Engineer: The target is a bacterial C_GCAxxG_C_C family protein: MDTKCDIATKRFTEGFHCSQSVLEAFASDYGLDPVLARKIANPLAGGSGLGGECGAVTGALMVLGLHYGMAEPDDSEAFQNTFEKVGRFVEEFKARHGKLNCHELIGLNVFSEEGLKEFMEKDVKLTQCLRYVEDAVGIVEGIISRNPKPAK

The starting binder is this minibinder: SRRRRRRRNRRKVEFLQRKQWAIMMDYDHLIRKASGEEKKELFEEMLEIQKPLMKEVKRIRQQ

Modelled complex:
């Protein structure tokens, strides 16, 4: 049986992006079609293509939404609970990696010639970004495990 | 106004940079599937495509 981390890292190394890989790993637990999960997550990759918030982070936040998320406009308990879990995820991810933004995490500006060359030559996707995917999966999985939703 | 021009220039830079990112990811995918000398050729091809985009971003930022 493959772990969520195994699923996400396999998709990431196959060529899917960080946000797609993280979300898809959990999708079936919530009845979300994996093709739909990949399409929804795609625009969040690469910090929305600008080196902003890491796709591993945004993918994990979408998983928190699948599990805890507010689905009605007056469900204050779900909304507050969701954002408490967001806070826990962000604190745990920052504790490990210090930053949330792609270019800050990898220490490179891929829009410069030097940063682009280093990203490709050092294979930063597999030497750094893969770990962000692994850790994002592990952190969100741990949060869900330790914080079950109340019975209805 | 100066504020309006800065917003327009920022939108132009972001458009170009999203294009740079998409090209980089397409070439990363191609390079991983390629072998030996083809990897080097693909990398140089990508750099040639990227250079005019980088130059245009620099030009816009100097305005």
């Amino acid at each position: 049986m493959d772990t969520k981390c195994d699923i996400a890292t396999k998709r990431f190394t196959e060529g899917f992006h960080c946000s797609q890989s993280v979300l898809e790993a959990f999708a079936s637990d919530y009845g979300l079609d994996p093709v739909l999960a990949r399409k929804i997550a795609n625009p969040l990759a690469g910090g929305s293509g600008l080196g902003g918030e890491c796709g591993a982070v945004t993918g994990a936040l979408m998983v928190l939404g699948l599990h805890y998320g507010m689905a009605e406009p007056d469900d204050s308990e779900a909304f507050q609970n969701t954002f408490e879990k967001v806070g826990r995820f962000v604190e745990e991810f920052k504790a490990r990696h210090g930053k949330l933004n792609c270019h800050e995490l990898i220490g490179l500006n891929v829009f410069s010639e030097e940063g682009l060359k280093e990203f490709m030559e050092k294979d930063v996707k597999l030497t750094q970004c893969l770990r962000y995917v692994e850790d994002a999966v592990g952190i969100v999985e741990g949060i869900i495990s330790r914080n079950p939703k109340p019975a209805k | 106004s100066r504020r309006r021009r800065r917003r327009r220039n920022r939108r132009k830079v972001e458009f170009l940079q999203r294009k740079q990112w998409a090209i980089m990811m397409d070439y990363d995918h191609l390079i991983r599937k390629a072998s030996g000398e083809e990897k080097k050729e693909l990398f140089e091809e990508m750099l040639e495509i990227q250079k005019p985009l980088m130059k245009e971003v620099k030009r816009i930022r100097q305005q």

Analyst: Every structure and outcome here is computed, and none is measured.

Engineer: The first trial gives the binder isoleucine in place of Glu14 and proline in place of Gln17. What happens?

Analyst: The modelled interface deteriorates sharply. The original residues lie against target Leu50 and Phe111, respectively, but the variant cannot be placed reliably. Proline may disrupt the binder's first helix.

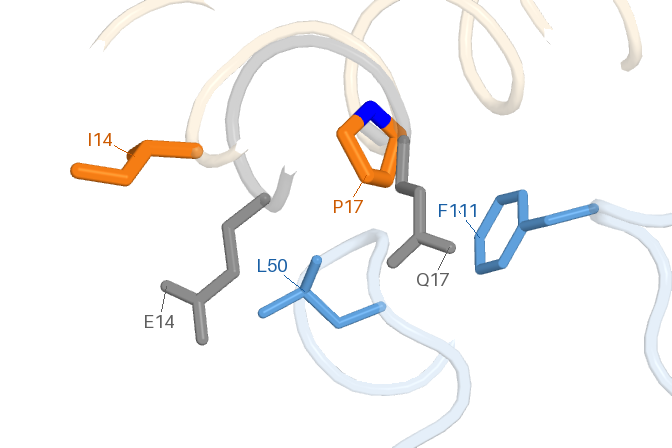
Binder Ile14 and Pro17 with target Leu50 and Phe111, showing old side chains gray, new ones orange and target residues blue. Dashes in these pictures mark polar contacts in a single prediction; the description keeps to bonds found in a majority of the models.

Engineer: What about asparagine in place of both Gln20 and His29?

Analyst: Predicted affinity decreases. Asn29 gains a hydrogen bond to target Gly15's backbone, but the shorter Asn20 loses the one to target Phe111's backbone. Binder Asp28 also loses its salt bridge to target Lys125.

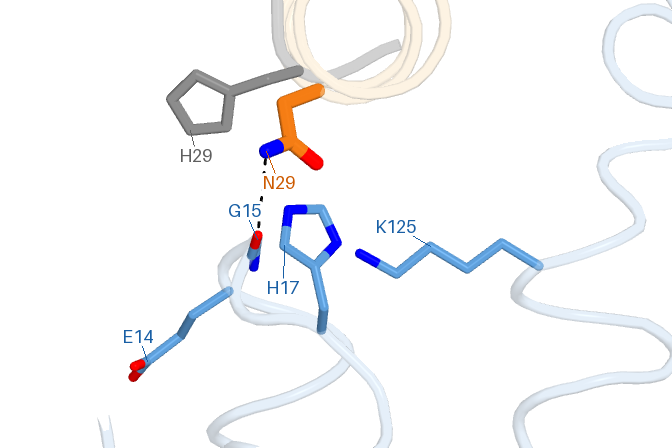
Asparagine in place of His29, with target Glu14 and Gly15.

Engineer: Isoleucine in place of binder Glu14, with leucine in place of Arg32?

Analyst: That ranks lower. Ile14 only grazes target Leu50. Leu32 keeps contact with target Leu126 but cannot replace arginine's salt bridge to target Asp123, although binder Lys39 picks one up.

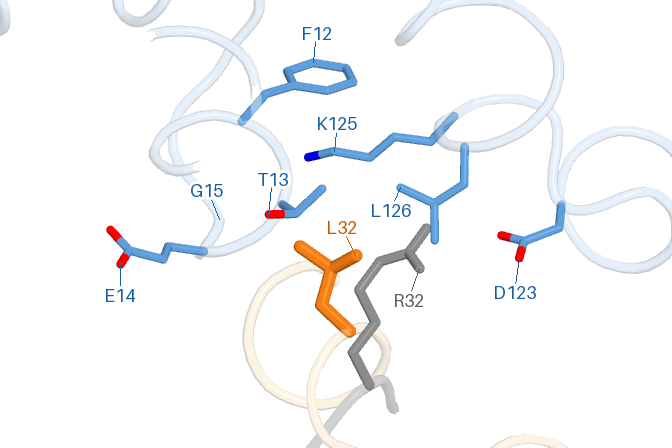
Leucine in place of Arg32, with target Asp123, Lys125 and Leu126.

Engineer: Arginine in place of Gln17, phenylalanine in place of Leu47 and leucine in place of Lys51?

Analyst: Predicted affinity is lower. Arg17 retains target Phe111, and both new second-helix residues rest against target Glu113. Greasy groups may suit that carboxylate poorly, but the contacts give no clear cause.

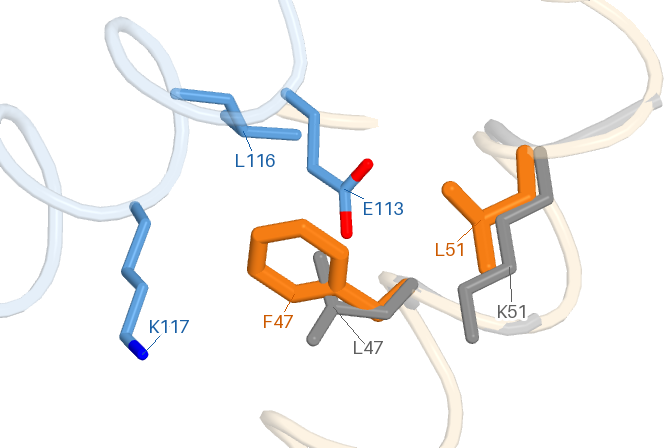
Binder Phe47 and Leu51 with target Glu113, Leu116 and Lys117.

Engineer: Phenylalanine in place of Trp21 and arginine in place of Lys51?

Analyst: The modelled interface improves, and this becomes the working design. The smaller ring lets go of target Phe111 but still covers the Ala45, Gly46 and Gly49 loop. Arg51 forms a salt bridge with target Glu113, which lysine scarcely reached. Either change could be responsible.

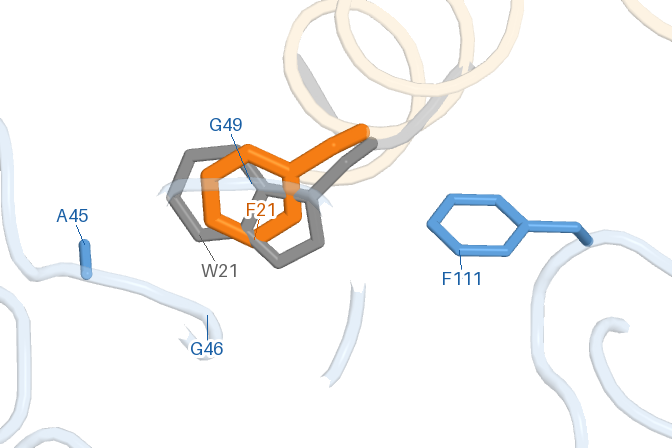
Phenylalanine in place of Trp21, with target Ala45, Gly46, Gly49 and Phe111.

Engineer: Lysine in place of binder Glu14 and leucine in place of Phe43?

Analyst: Predicted affinity is about the same, so neither is kept. Lys14 still meets target Leu50, suggesting charge matters little there. Leu43 holds target Met120 while trading Lys117 for Glu121.

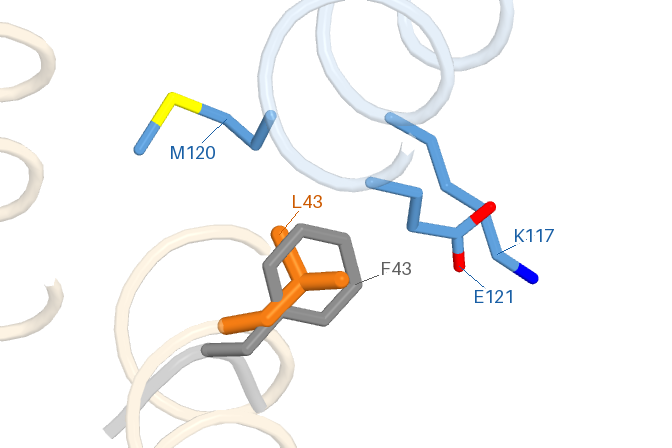
Leucine in place of Phe43, with target Lys117, Met120 and Glu121.

Engineer: Isoleucine in place of Gln17, leucine in place of Met46 and methionine in place of Gln50?

Analyst: Predicted affinity decreases greatly. Ile17 adds target Leu50 and Met50 retains target Leu116, but Leu46 loses target Met120. Binder Gln20's backbone hydrogen bond and Met24's contact with target Phe119 also vanish, suggesting a disturbed fit.

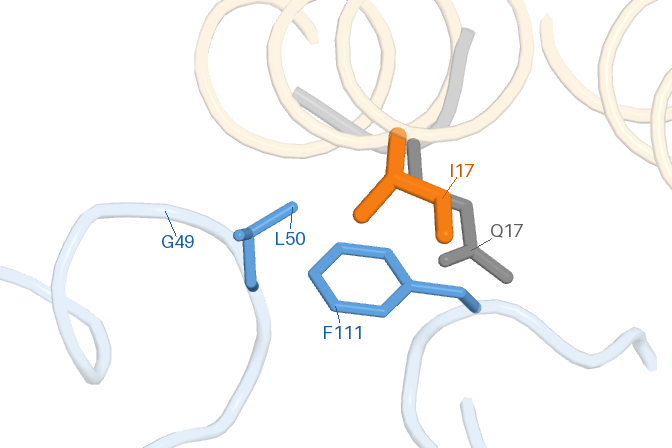
Isoleucine in place of Gln17, with target Leu50 and Phe111.

Engineer: Leucine in place of Arg18, and tyrosine in place of both His29 and Phe43?

Analyst: This ranks higher, and all three join the working design. Leu18 gives up a hydrogen bond to target Ser48's backbone but stays against Gly49 and Leu50. Tyr29 reaches target Gly15, where histidine had no lasting contact. Tyr43 keeps target Met120 and hydrogen-bonds to Glu121, which phenylalanine, lacking a hydroxyl, cannot do. Their individual contributions are unresolved.

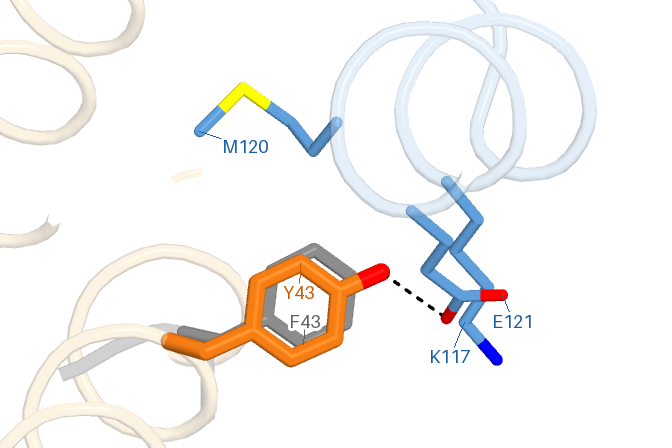
Tyrosine in place of Phe43, with target Lys117, Met120 and Glu121.

Engineer: Arginine in place of Gln17, leucine in place of Phe21 and asparagine in place of Gln50?

Analyst: The modelled interface deteriorates. Arg17 and Asn50 keep their partners, but Leu21 loses target Ala45. A flat ring may cover this glycine-rich loop better.

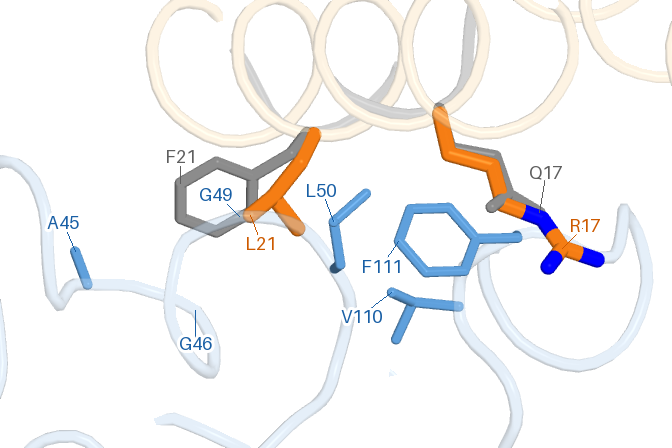
Binder Leu21 and Arg17 with target Ala45, Gly46, Gly49 and Phe111.

Engineer: Histidine in place of Gln20 and isoleucine in place of Met54?

Analyst: The ranking hardly moves, and the working design stays. His20 hydrogen-bonds to target Val110's backbone instead of Phe111's, perhaps an even exchange. Ile54 loses target Leu116 but keeps Ser112 and Glu113.

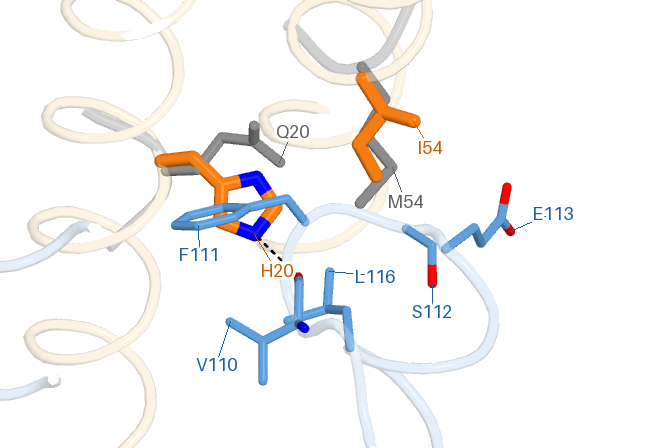
Binder Ile54 and His20 with target Val110, Phe111, Ser112 and Glu113.

Engineer: Tyrosine in place of Phe21 and leucine in place of Ile31?

Analyst: Predicted affinity is essentially unchanged, so neither carries forward. Tyr21 preserves the ring's contacts and adds a hydrogen bond to target Gly46's backbone, without evident benefit. Either residue at binder position 31 merely brushes target Met120.

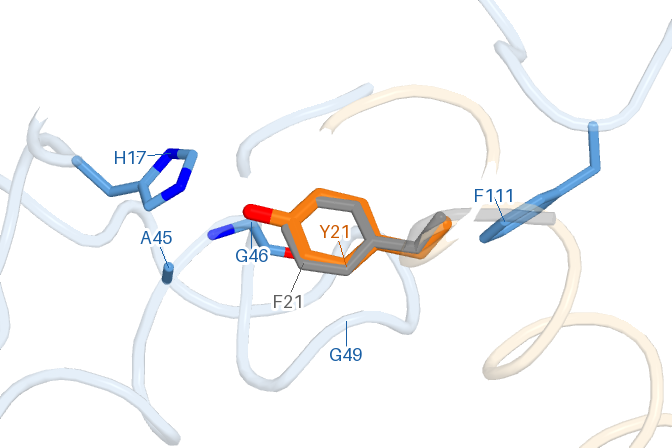
Tyrosine in place of Phe21, with target Ala45, Gly46 and Gly49.

Engineer: Lysine in place of both Gln17 and Arg51, with phenylalanine in place of Tyr29?

Analyst: Predicted affinity is lower. Lys17 retains target Phe111, but Phe29 leaves target Gly15 and Lys51 loses the bridge to target Glu113. Binder Tyr43's hydrogen bond also goes, so several losses may add up.

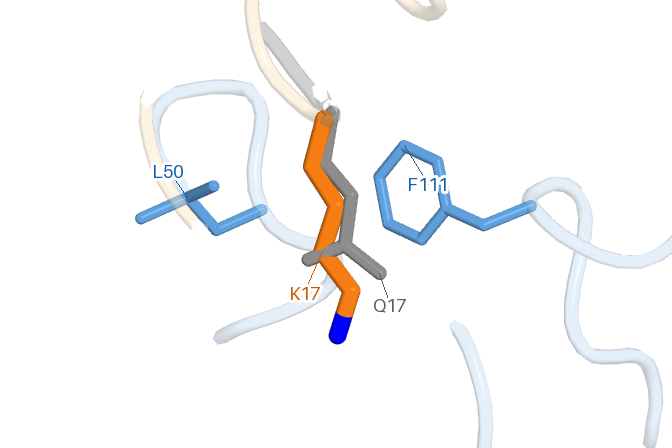
Lysine in place of Gln17, with target Leu50 and Phe111.

Engineer: Aspartate in place of binder Glu14, lysine in place of Gln20 and tyrosine in place of Arg51?

Analyst: This ranks about level and is not adopted. Asp14 largely withdraws from target Leu50, while Lys20 preserves the bond to target Phe111's backbone. Tyr51 hydrogen-bonds to target Glu113 and Lys117, possibly compensating for the salt bridge.

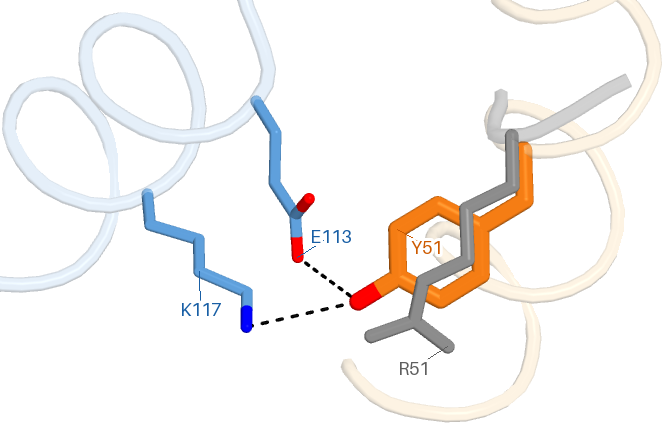
Tyrosine in place of Arg51, with target Glu113 and Lys117.

Engineer: Serine in place of Leu18 and phenylalanine in place of Tyr43?

Analyst: The modelled interface deteriorates. Little serine hardly reaches target Gly49 and Leu50, and Phe43 forfeits the hydrogen bond to target Glu121. Both plausibly cost something.

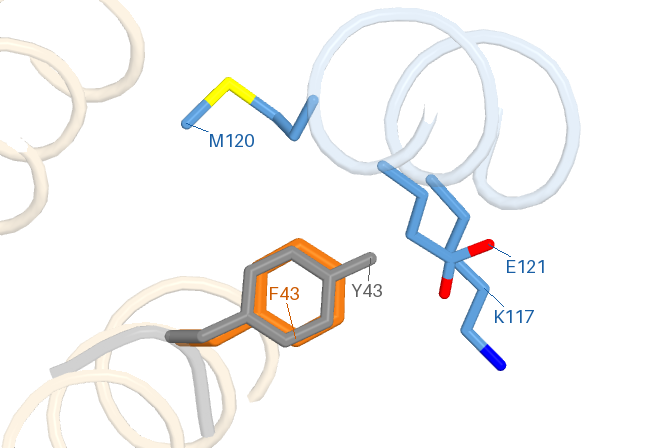
Phenylalanine in place of Tyr43, with target Lys117, Met120 and Glu121.

Engineer: Phenylalanine in place of Leu18 and glutamine in place of Arg32?

Analyst: It ranks far lower. Phe18 keeps leucine's partners, but neutral Gln32 loses both the bridge to target Asp123 and the contact with Leu126. Binder Tyr43 also parts from target Glu121, so the damage seems to spread.

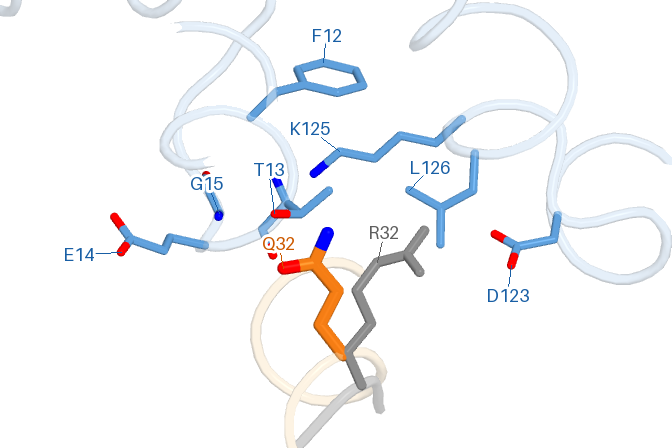
Glutamine in place of Arg32, with target Asp123, Lys125 and Leu126.

Engineer: Arginine in place of Leu18, methionine in place of Tyr43 and lysine in place of Arg51?

Analyst: Predicted affinity decreases. Arg18 restores the bond to target Ser48's backbone, but Met43 and Lys51 surrender the polar links to target Glu121 and Glu113, which may matter more.

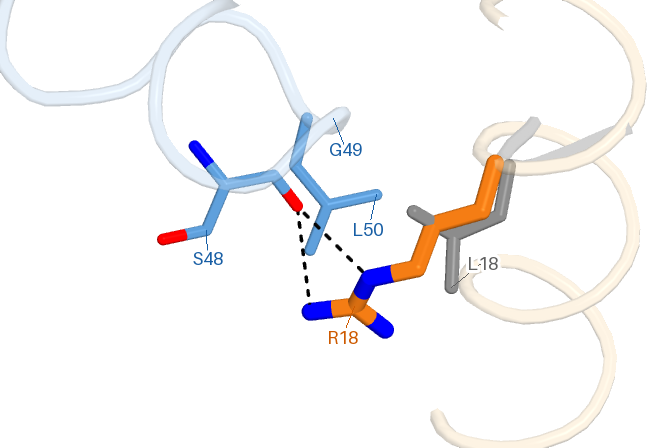
Arginine in place of Leu18, with target Ser48, Gly49 and Leu50.

Engineer: Glutamine in place of Leu18, proline in place of Arg32 and leucine in place of Tyr43?

Analyst: This ranks lower. Gln18 bonds to target Ser48's backbone, but Pro32 loses the bridge to target Asp123 and may strain the helix. Leu43 touches target Glu121 without hydrogen bonding.

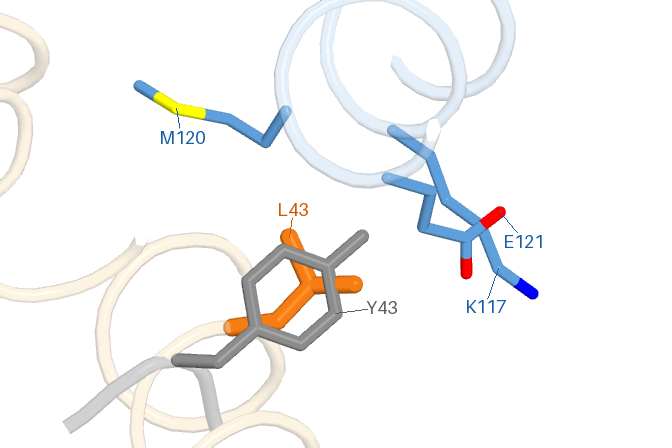
Leucine in place of Tyr43, with target Lys117, Met120 and Glu121.

Engineer: Valine in place of Met46 and phenylalanine in place of Met54?

Analyst: The modelled interface deteriorates. The shorter Val46 loses target Leu116, while bulky Phe54 adds target Phe111. Binder Gln20's hydrogen bond and Arg32's salt bridge both disappear, suggesting the helices sit differently.

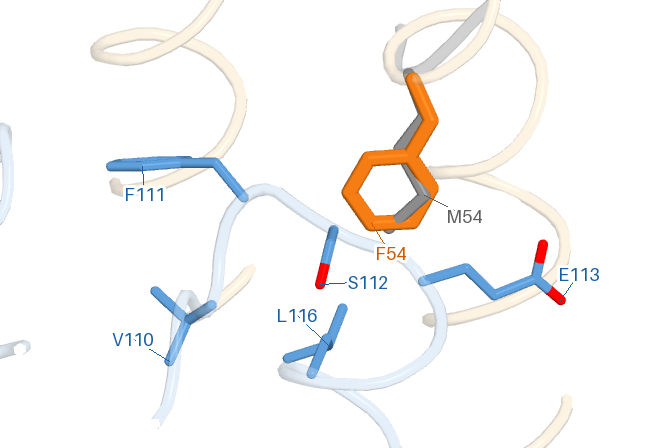
Phenylalanine in place of Met54, with target Phe111, Ser112, Glu113 and Leu116.

Engineer: Which design is best overall?

Analyst: The working design, carrying Leu18, Phe21, Tyr29, Tyr43 and Arg51, ranks far higher than the start and has a confidently predicted interface: SRRRRRRRNRRKVEFLQLKQFAIMMDYDYLIRKASGEEKKELYEEMLEIQRPLMKEVKRIRQQ

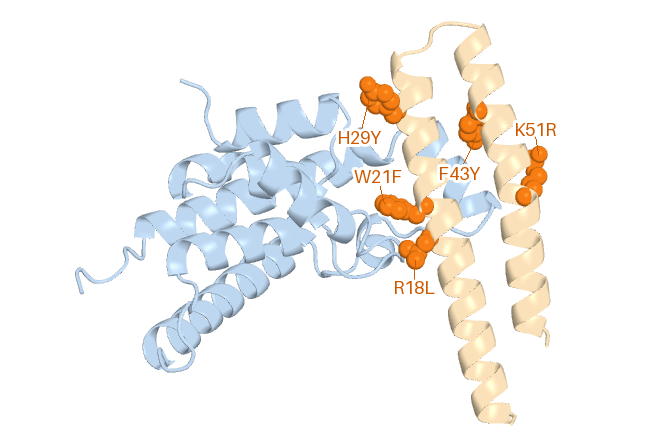
The final complex, with the target pale blue, the binder pale orange and changed side chains as orange spheres.

Engineer: What does this target want from a binder?

Analyst: Changes come in groups, so individual preferences are inferences. The predictions favor nonpolar cover for the target's glycine-rich loop, with leucine at binder position 18 and phenylalanine or tyrosine at 21. Binder Met24 and Met46 supply flexible hydrophobic packing around target Leu116, Phe119 and Met120, while binder Tyr29 reaches target Gly15.

They also favor polar anchors. Binder position 20 suits a hydrogen-bond donor that reaches the target's Val110 or Phe111 backbone. Binder Arg32 pairs with target Asp123, binder Tyr43 with target Glu121, and arginine or tyrosine at binder position 51 with target Glu113.

The predictions argue against proline in the first helix, very short side chains at binder positions 18 and 20, and replacing binder Gln17, Arg32 or Met46, since every trial that replaces one ranks lower.